The target is the flagellar protein FliL from Sphingomonas.

Target sequence: MRRSLLRALLPLVLVAADRGADIRGYITDRPIVYVDPIELPLFEGGTISGRMRVRLALQASDSNGALRLYQQRPEARSALLIALIDFDRAECGPLAPINAERMSGVLNRAMQRTGMSDARQVLILEVTSEPI

Starting minibinder sequence: DKEEREKLREKKDERKEELIEKVEEKGKLSAEEIKELVEEVFSEDEELEIISLEVEDKDGSGLLFNIHLDLRLKDGKVPFPNTYFQLFIPEN

A model of the two together, with the target as the first chain:
């Protein structure tokens, strides 16, 4: 009985990744580390014409890895921000759909380049772009 | 302008939570079934309009869906935002 209730709750946690568990991430079987949201301007012809908001998380290799990643959150966010700035300039505009597949690749490569091997995957919890 | 964007964001978040609840109830779904569910859930809010919707089974296993959803407020003046999110399903 009690094991059945726990199994029923597992889909809830994974499906609702943006419902926010403990920001430290090491307390659960889901070693996720949340990144503070990133907002960037969108450009068209050198003029700011929109806004992009990106909500991200890092999937850690294990609970100890999540703890180490949590301590490195500012550095991780900086790397992701730099990658998003480059992505934004090259591939984004208020009239163009967000290429989420390219964004995911860029963000994952950026984390790999940091040497933070505890970060297995960057999860895109949500990205929204809108014109001003 | 800011008020309109915040209202749209709040409504989107409410519908996203409802979507998650329904996915939990229904269990494993195909990309087409996820698309139908998104249409159903987001259409429940009479103030929202779905401009476009695409759903992809990105890892091929039914465990990760990429959802591209463009929404606006029907009476809104703010041009619609382009929205992307991932829906993660637990592994078996």
């Amino acid at each position: 009985m009690r094991r059945s209730l726990l199994r029923a709750l597992l889909p809830l946690v994974l499906v609702a990744a943006d419902r926010g568990a403990d920001i430290r991430g090491y307390i659960t079987d889901r070693p996720i580390v949340y990144v503070d949201p990133i907002e960037l301007p969108l450009f068209e012809g050198g003029t700011i014409s929109g806004r992009m908001r990106v909500r991200l998380a890092l999937q850690a290799s294990d609970s100890n890895g999540a703890l180490r990643l949590y301590q490195q959150r500012p550095e991780a966010r900086s790397a992701l921000l730099i990658a998003l700035i480059d992505f934004d300039r090259a591939e984004c505009g208020p009239l163009a759909p967000i290429n989420a597949e390219r964004m995911s690749g860029v963000l994952n490569r950026a984390m790999q380049r940091t040497g933070m091997s505890d970060a297995r995957q960057v999860l895109i919890l949500e990205v929204t772009s809108e014109p001003i | 302008d800011k008020e309109e964007r915040e209202k749209l964001r709040e409504k989107k978040d409410e519908r996203k939570e409802e979507l998650i609840e329904k996915v939990e109830e229904k269990g494993k779904l195909s990309a087409e079934e996820i698309k139908e569910l998104v249409e159903e859930v987001f259409s429940e809010d009479e103030e929202l309009e779905i401009i476009s919707l695409e759903v992809e089974d990105k890892d091929g296993s039914g465990l990760l869906f990429n959802i591209h959803l463009d929404l606006r407020l029907k009476d809104g003046k703010v041009p619609f935002p382009n929205t992307y999110f991932q829906l993660f399903i637990p592994e078996n």

Every structure and effect described here was computed from a model of the complex, and none was measured.

The first mutant was R5K/F85Y, made on the starting design as the parent, or best design so far. The binder's R5, in its first helix, lay near the like-charged target residue R51, and F85, in its third strand, packed against target E126. The pair was predicted to destabilize the complex. The mutant could not be placed reliably on the target, so its contacts were unknown, and neither mutation could be blamed individually.

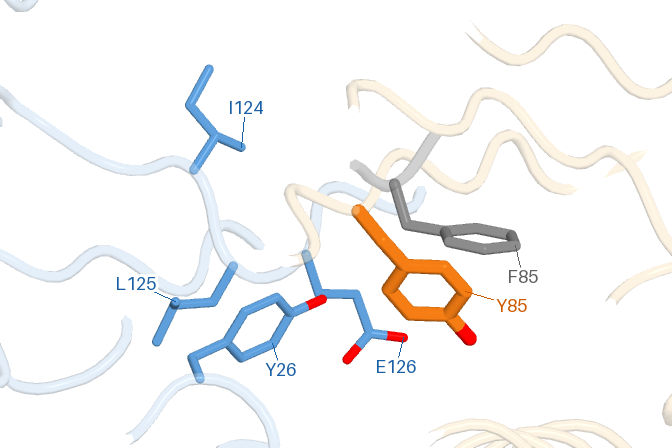
F85Y near target Y26, I124, L125 and E126, with the old side chain gray, the new one orange and target residues blue. Only one of the repeated predictions is pictured each time, with dashes for its possible hydrogen bonds; the discussion ignores those that don't recur across predictions.

In K16I/P79Q, the binder's helical K16 had hydrogen-bonded to the backbone of target L125, and its loop residue P79 had rested against target P131. Predicted binding was weaker, and no dependable pose emerged. Isoleucine has no side-chain hydrogen-bond donor, and glutamine makes a loop more flexible than proline does, so either change might have contributed.

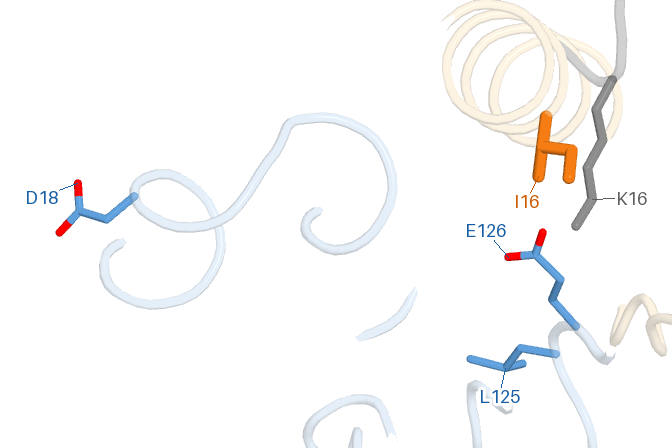
K16I with target D18, L125 and E126.

F85Y was then made alone, adding a hydroxyl to the binder ring that lay against target E126. This mutation was predicted to be damaging, again leaving the binding mode uncertain. The tyrosine was therefore unfavorable even without R5K. Its hydroxyl may have been hard to accommodate, though there were no trustworthy contacts to show why.

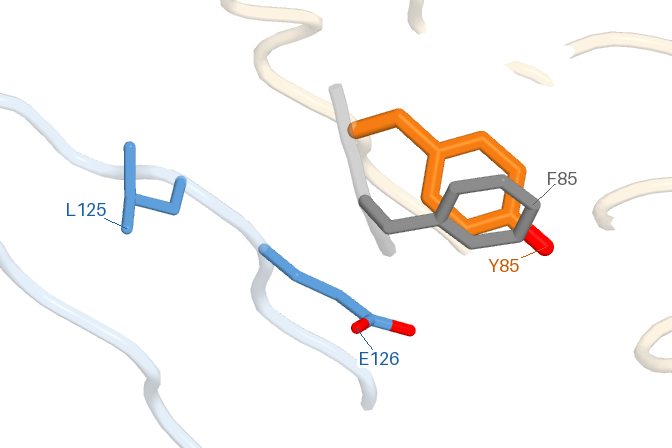
F85Y beside target L125 and E126.

E17D/E24L changed two glutamates in the binder's first helix, neither in steady contact with the target. The mutant was expected to be a weaker binder and had no reliable placement. The contacts did not explain this, although aspartate generally supports a helix less well than glutamate.

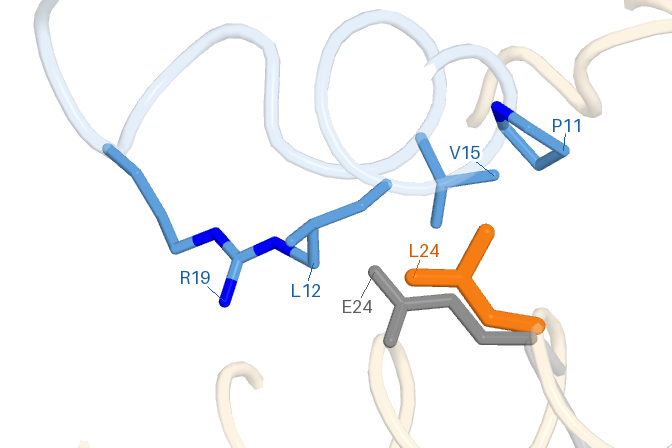
E24L, laid onto the parent's pose, with target P11, L12, V15 and R19.

I20A/V23E replaced two hydrophobic residues of the same helix, which also lacked consistent target contacts. Together these mutations were predicted to destabilize the complex, and the pose was unresolved. Shrinking one nonpolar side chain and charging another may have disturbed the binder's own packing. The starting design remained the parent.

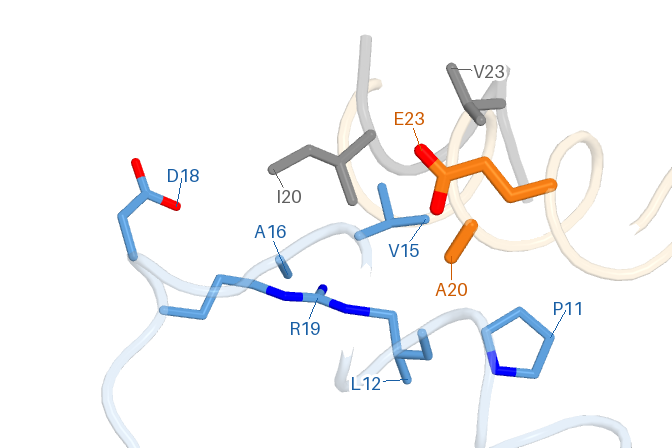
I20A/V23E, laid onto the parent's pose, with target P11, L12, V15, A16, D18 and R19.

F88P/I89M altered the end of the binder's third strand, where F88 packed against target L123, and the following loop, where I89 made no lasting contact. Predicted binding was much stronger, and this mutant became the parent. The pose shifted, with P88 nestling against target Y26, I27 and T28 as well as L123, while M89 only grazed T28. Elsewhere, binder I20 met target Y26, binder L87 packed against target I27, and binder E24 hydrogen-bonded to the I27 backbone. Engaging this target loop probably explained the gain, although the two mutations were not tested separately.

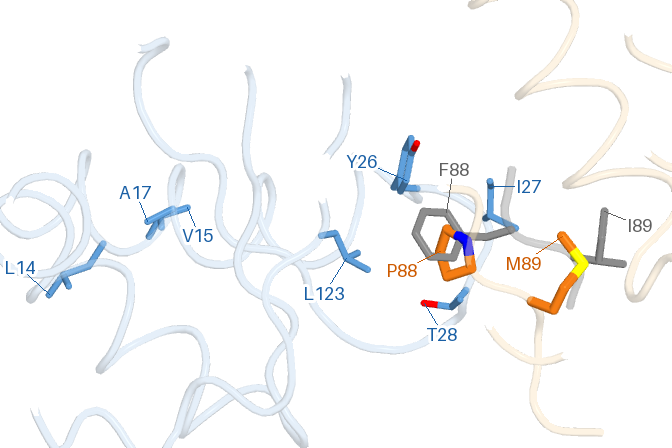
F88P/I89M among target L14, V15, A17, Y26, I27, T28 and L123.

P88H put histidine in place of the binder proline that touched target Y26, I27, T28 and L123. The change was predicted to be severely damaging. H88 still packed against Y26 and L123 and formed a backbone hydrogen bond with I27. Binder P90 also reached I27, and binder D13 formed a salt bridge with target R55, but binder E24 and L87 both lost their hold on I27. Proline's compact ring and restricted backbone may have been what kept those neighbors in position.

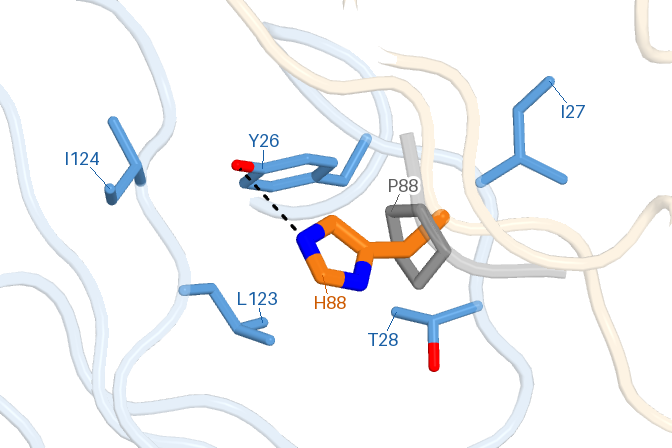
P88H with target Y26, I27, T28, L123 and I124.

R9S removed an arginine from the binder's first helix that formed a salt bridge with target E130 but also sat near target R53. This was predicted to be advantageous, and the mutation was carried forward. S9 had no steady contact with the target. Relief of the repulsion between the arginines may have outweighed the lost bridge, a reminder to weigh a charged residue against all its neighbors.

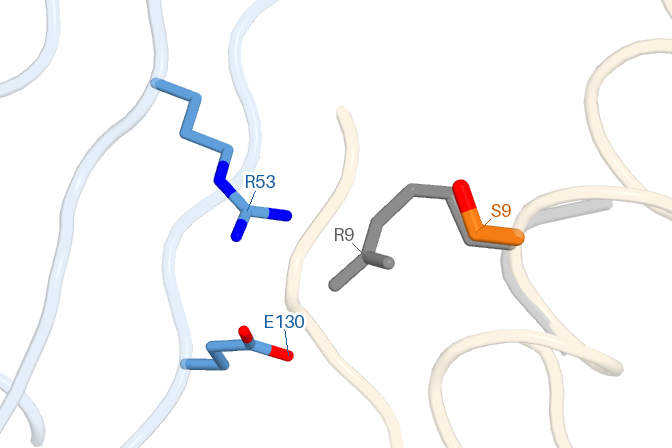
R9S with target R53 and E130.

P88L offered a larger, purely hydrophobic side chain where the binder's proline packed against target Y26, I27 and T28. The mutant was expected to be a far weaker binder. L88 merely brushed target Y26, Q59 and L123. As with histidine, binder E24 and L87 let go of target I27, and new contacts from binder D13 to target R55 and binder I20 to target G25 did not compensate. The position seemed to need proline's shape more than hydrophobic bulk.

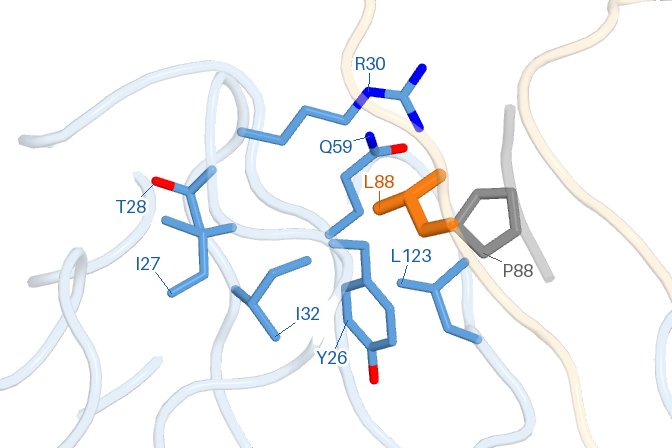
P88L with target Y26, I27, T28, R30, I32, Q59 and L123.

E91K reversed the charge of a binder loop residue that formed a salt bridge with target R30. It was predicted to destabilize the complex greatly. K91 lay against target D29 instead, and binder N66 gained a hydrogen bond to target E101, but the contacts of binder E24 and L87 with target I27 disappeared. The bridge to R30 had probably helped anchor the binder along this loop, which a positive side chain could not do in the same way.

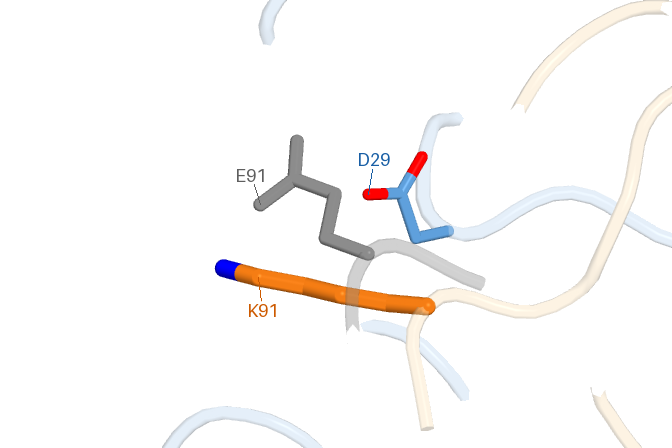
E91K near target D29, with the old binder laid onto the new pose.

N82T/F85K changed two residues of the binder's third strand. N82 had shared a backbone hydrogen bond with target S129, and F85 had packed against target E126. Predicted binding was much weaker, with no credible pose. Although a lysine might seem a natural partner for E126, losing the aromatic ring could have cost more than the charge offered. A contribution from N82T could not be excluded.

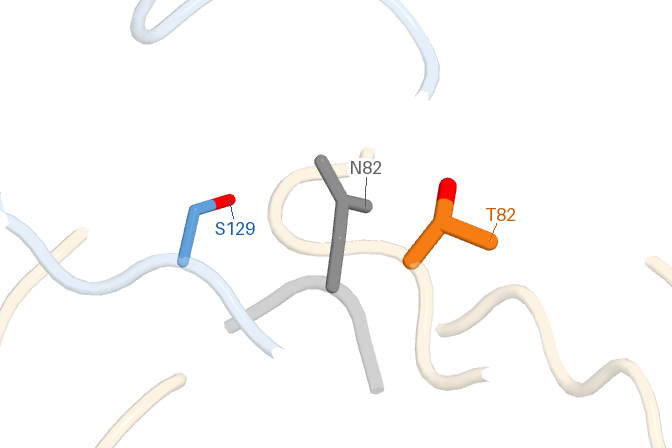
N82T beside target S129.

Y84V shortened a binder strand residue that packed against target A100, I124 and V127 and shared a backbone hydrogen bond with V127. The mutation was predicted to stabilize the complex and joined the parent. V84 kept the backbone bond and packed against target I98. Meanwhile, binder N66 reached target A100, and binder E91 added a salt bridge to target R120. Valine favors strand conformations, and its smaller size may have let the surrounding surfaces settle together.

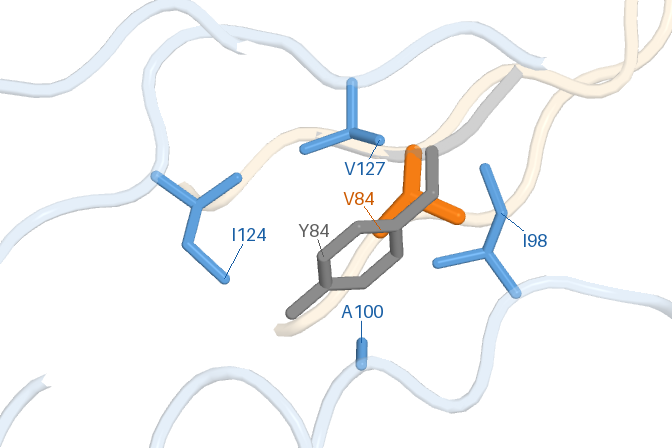
Y84V with target I98, A100, I124 and V127.

E14D trimmed an acidic residue in the binder's first helix that made no regular contact with the target. It was predicted to be tolerated, with essentially no change, and the parent was kept. D14 likewise stayed out of the interface, which probably explained the neutral result. A salt bridge appeared between binder D13 and target R55 without evident benefit.

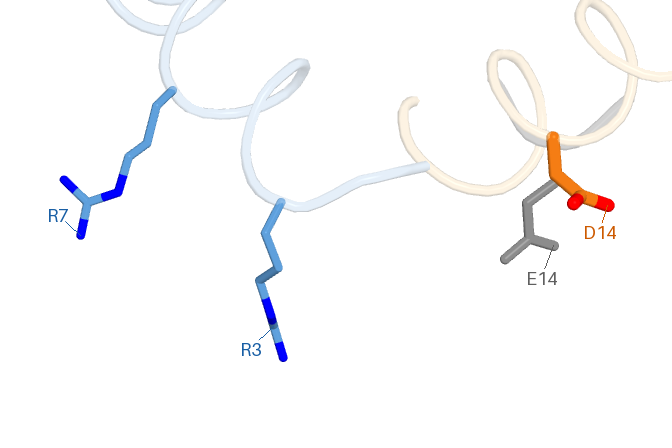
E14D with target R3 and R7.

F85L replaced the binder phenylalanine, which in this parent only lightly touched target I124, L125 and E126. The mutant was expected to be a weaker binder. L85 packed against E126, and binder D13 again paired with target R55, so the contacts did not account for the loss. Tyrosine and leucine had now each fared worse alone, suggesting that phenylalanine's particular shape mattered, perhaps by supporting the strand within the binder.

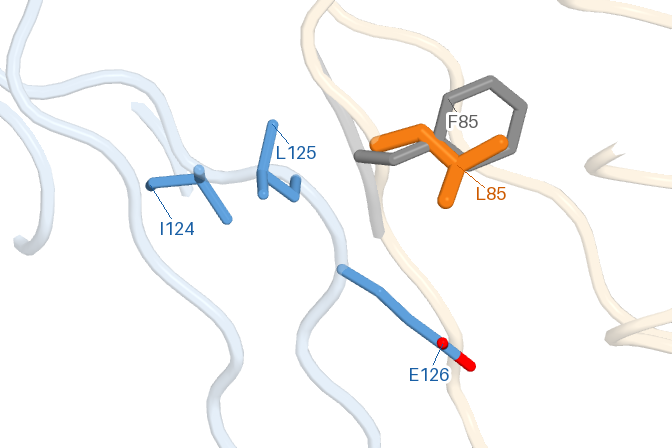
F85L with target I124, L125 and E126.

P81I changed the binder loop just before the third strand, where the proline rested against target E130. The substitution was predicted to be damaging. I81 packed against target T128 instead, and binder K12 gained packing with target E126. The loss of proline's rigidity may have loosened the entry to the strand, despite these new contacts.

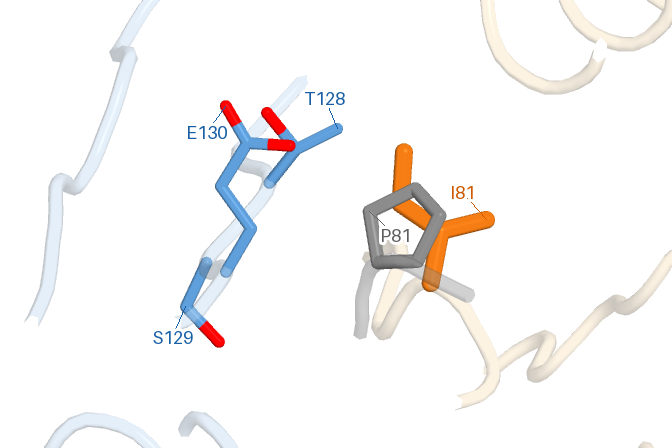
P81I with target T128, S129 and E130.

K58N/T83L changed a binder loop lysine that formed a salt bridge with target E101 and a strand threonine that packed against target E126 and T128. Predicted binding was stronger, and both mutations were carried forward. N58 only skimmed target A100, E101 and S104, while L83 packed against E126. Binder Q86 gained a hydrogen bond to target S104, binder P88 packed against target L123, and binder D59 no longer lay near the like-charged E101. These adjustments may have outweighed the loss of the bridge and of the backbone bond between binder N82 and target S129. Neither mutation could be credited on its own.

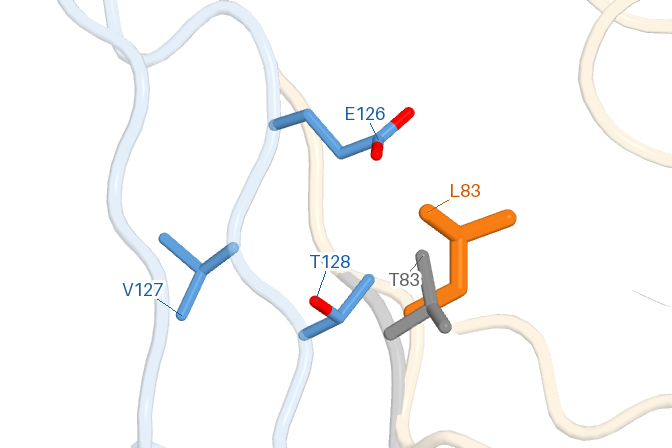
T83L with target E126, V127 and T128.

P79L altered a binder loop residue that by now had no stable contact with the target. Predicted binding was about the same, and the mutation was not retained. L79 made no steady contact either, so this position seemed to have little influence on the current interface.

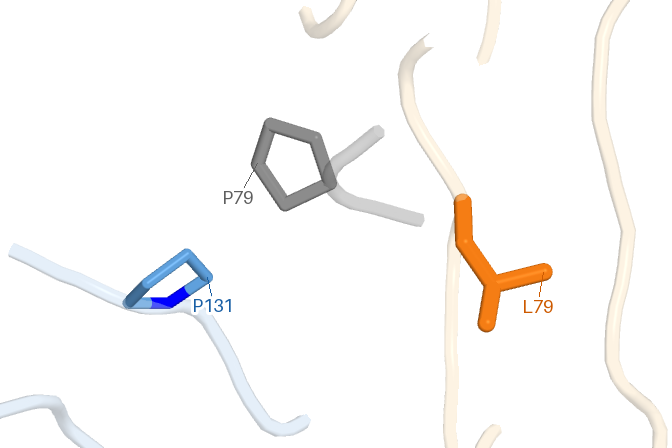
P79L near target P131.

V84Y/E91D restored the binder's original tyrosine and shortened its acidic loop residue. V84 had packed against target I98 and shared a backbone hydrogen bond with target V127, while E91 had formed salt bridges with target R30 and R120. The combination was predicted to destabilize the complex. D91 preserved the bridges, and Y84 kept the backbone bond but traded I98 for packing against target A100 and V127. The earlier gain from Y84V made the tyrosine the likelier cause, although aspartate's shorter reach might also have mattered.

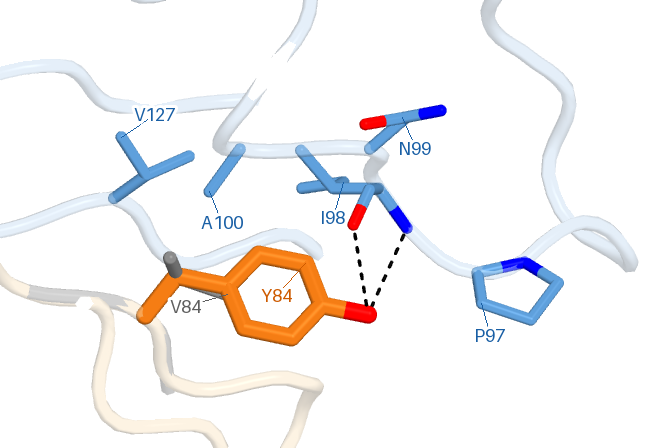
V84Y with target P97, I98, N99, A100 and V127.

The best design overall carried R9S/K58N/T83L/Y84V/F88P/I89M. It was expected to be a much stronger binder than the starting design, and its interface was modelled with confidence.

Final sequence: DKEEREKLSEKKDERKEELIEKVEEKGKLSAEEIKELVEEVFSEDEELEIISLEVEDNDGSGLLFNIHLDLRLKDGKVPFPNLVFQLPMPEN

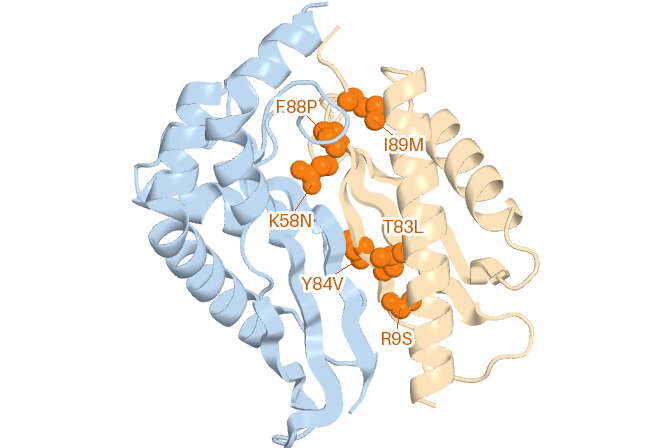
The final complex, with the target pale blue, the binder pale orange and the side chains that differ from the start as orange spheres.

For FliL, the predictions favored a binder strand paired with the target's own, through backbone hydrogen bonds from binder V84 to target V127 and binder Q86 to target I124, with Q86 also bonding to target S104. Along this strand they favored valine over tyrosine at 84, against target I98, and phenylalanine at 85. Leucine at 83 suited the surface at target E126, though it was tested only together with K58N. Proline was preferred to isoleucine at binder position 81.

The target loop from Y26 to R30 supplied the other main anchor. The models favored proline at binder position 88, against target Y26, I27, T28 and L123, supported by packing from binder I20, V23, E24 and L87. They also favored an acidic residue at 91, facing target R30 and R120. Binder lysines at 12 and 16 complemented target E126, while a small neutral residue at 9 avoided target R53. The changes to avoid, by these predictions, were histidine or leucine at 88, a positive charge at 91, tyrosine or leucine at 85, and a bulky ring at 84.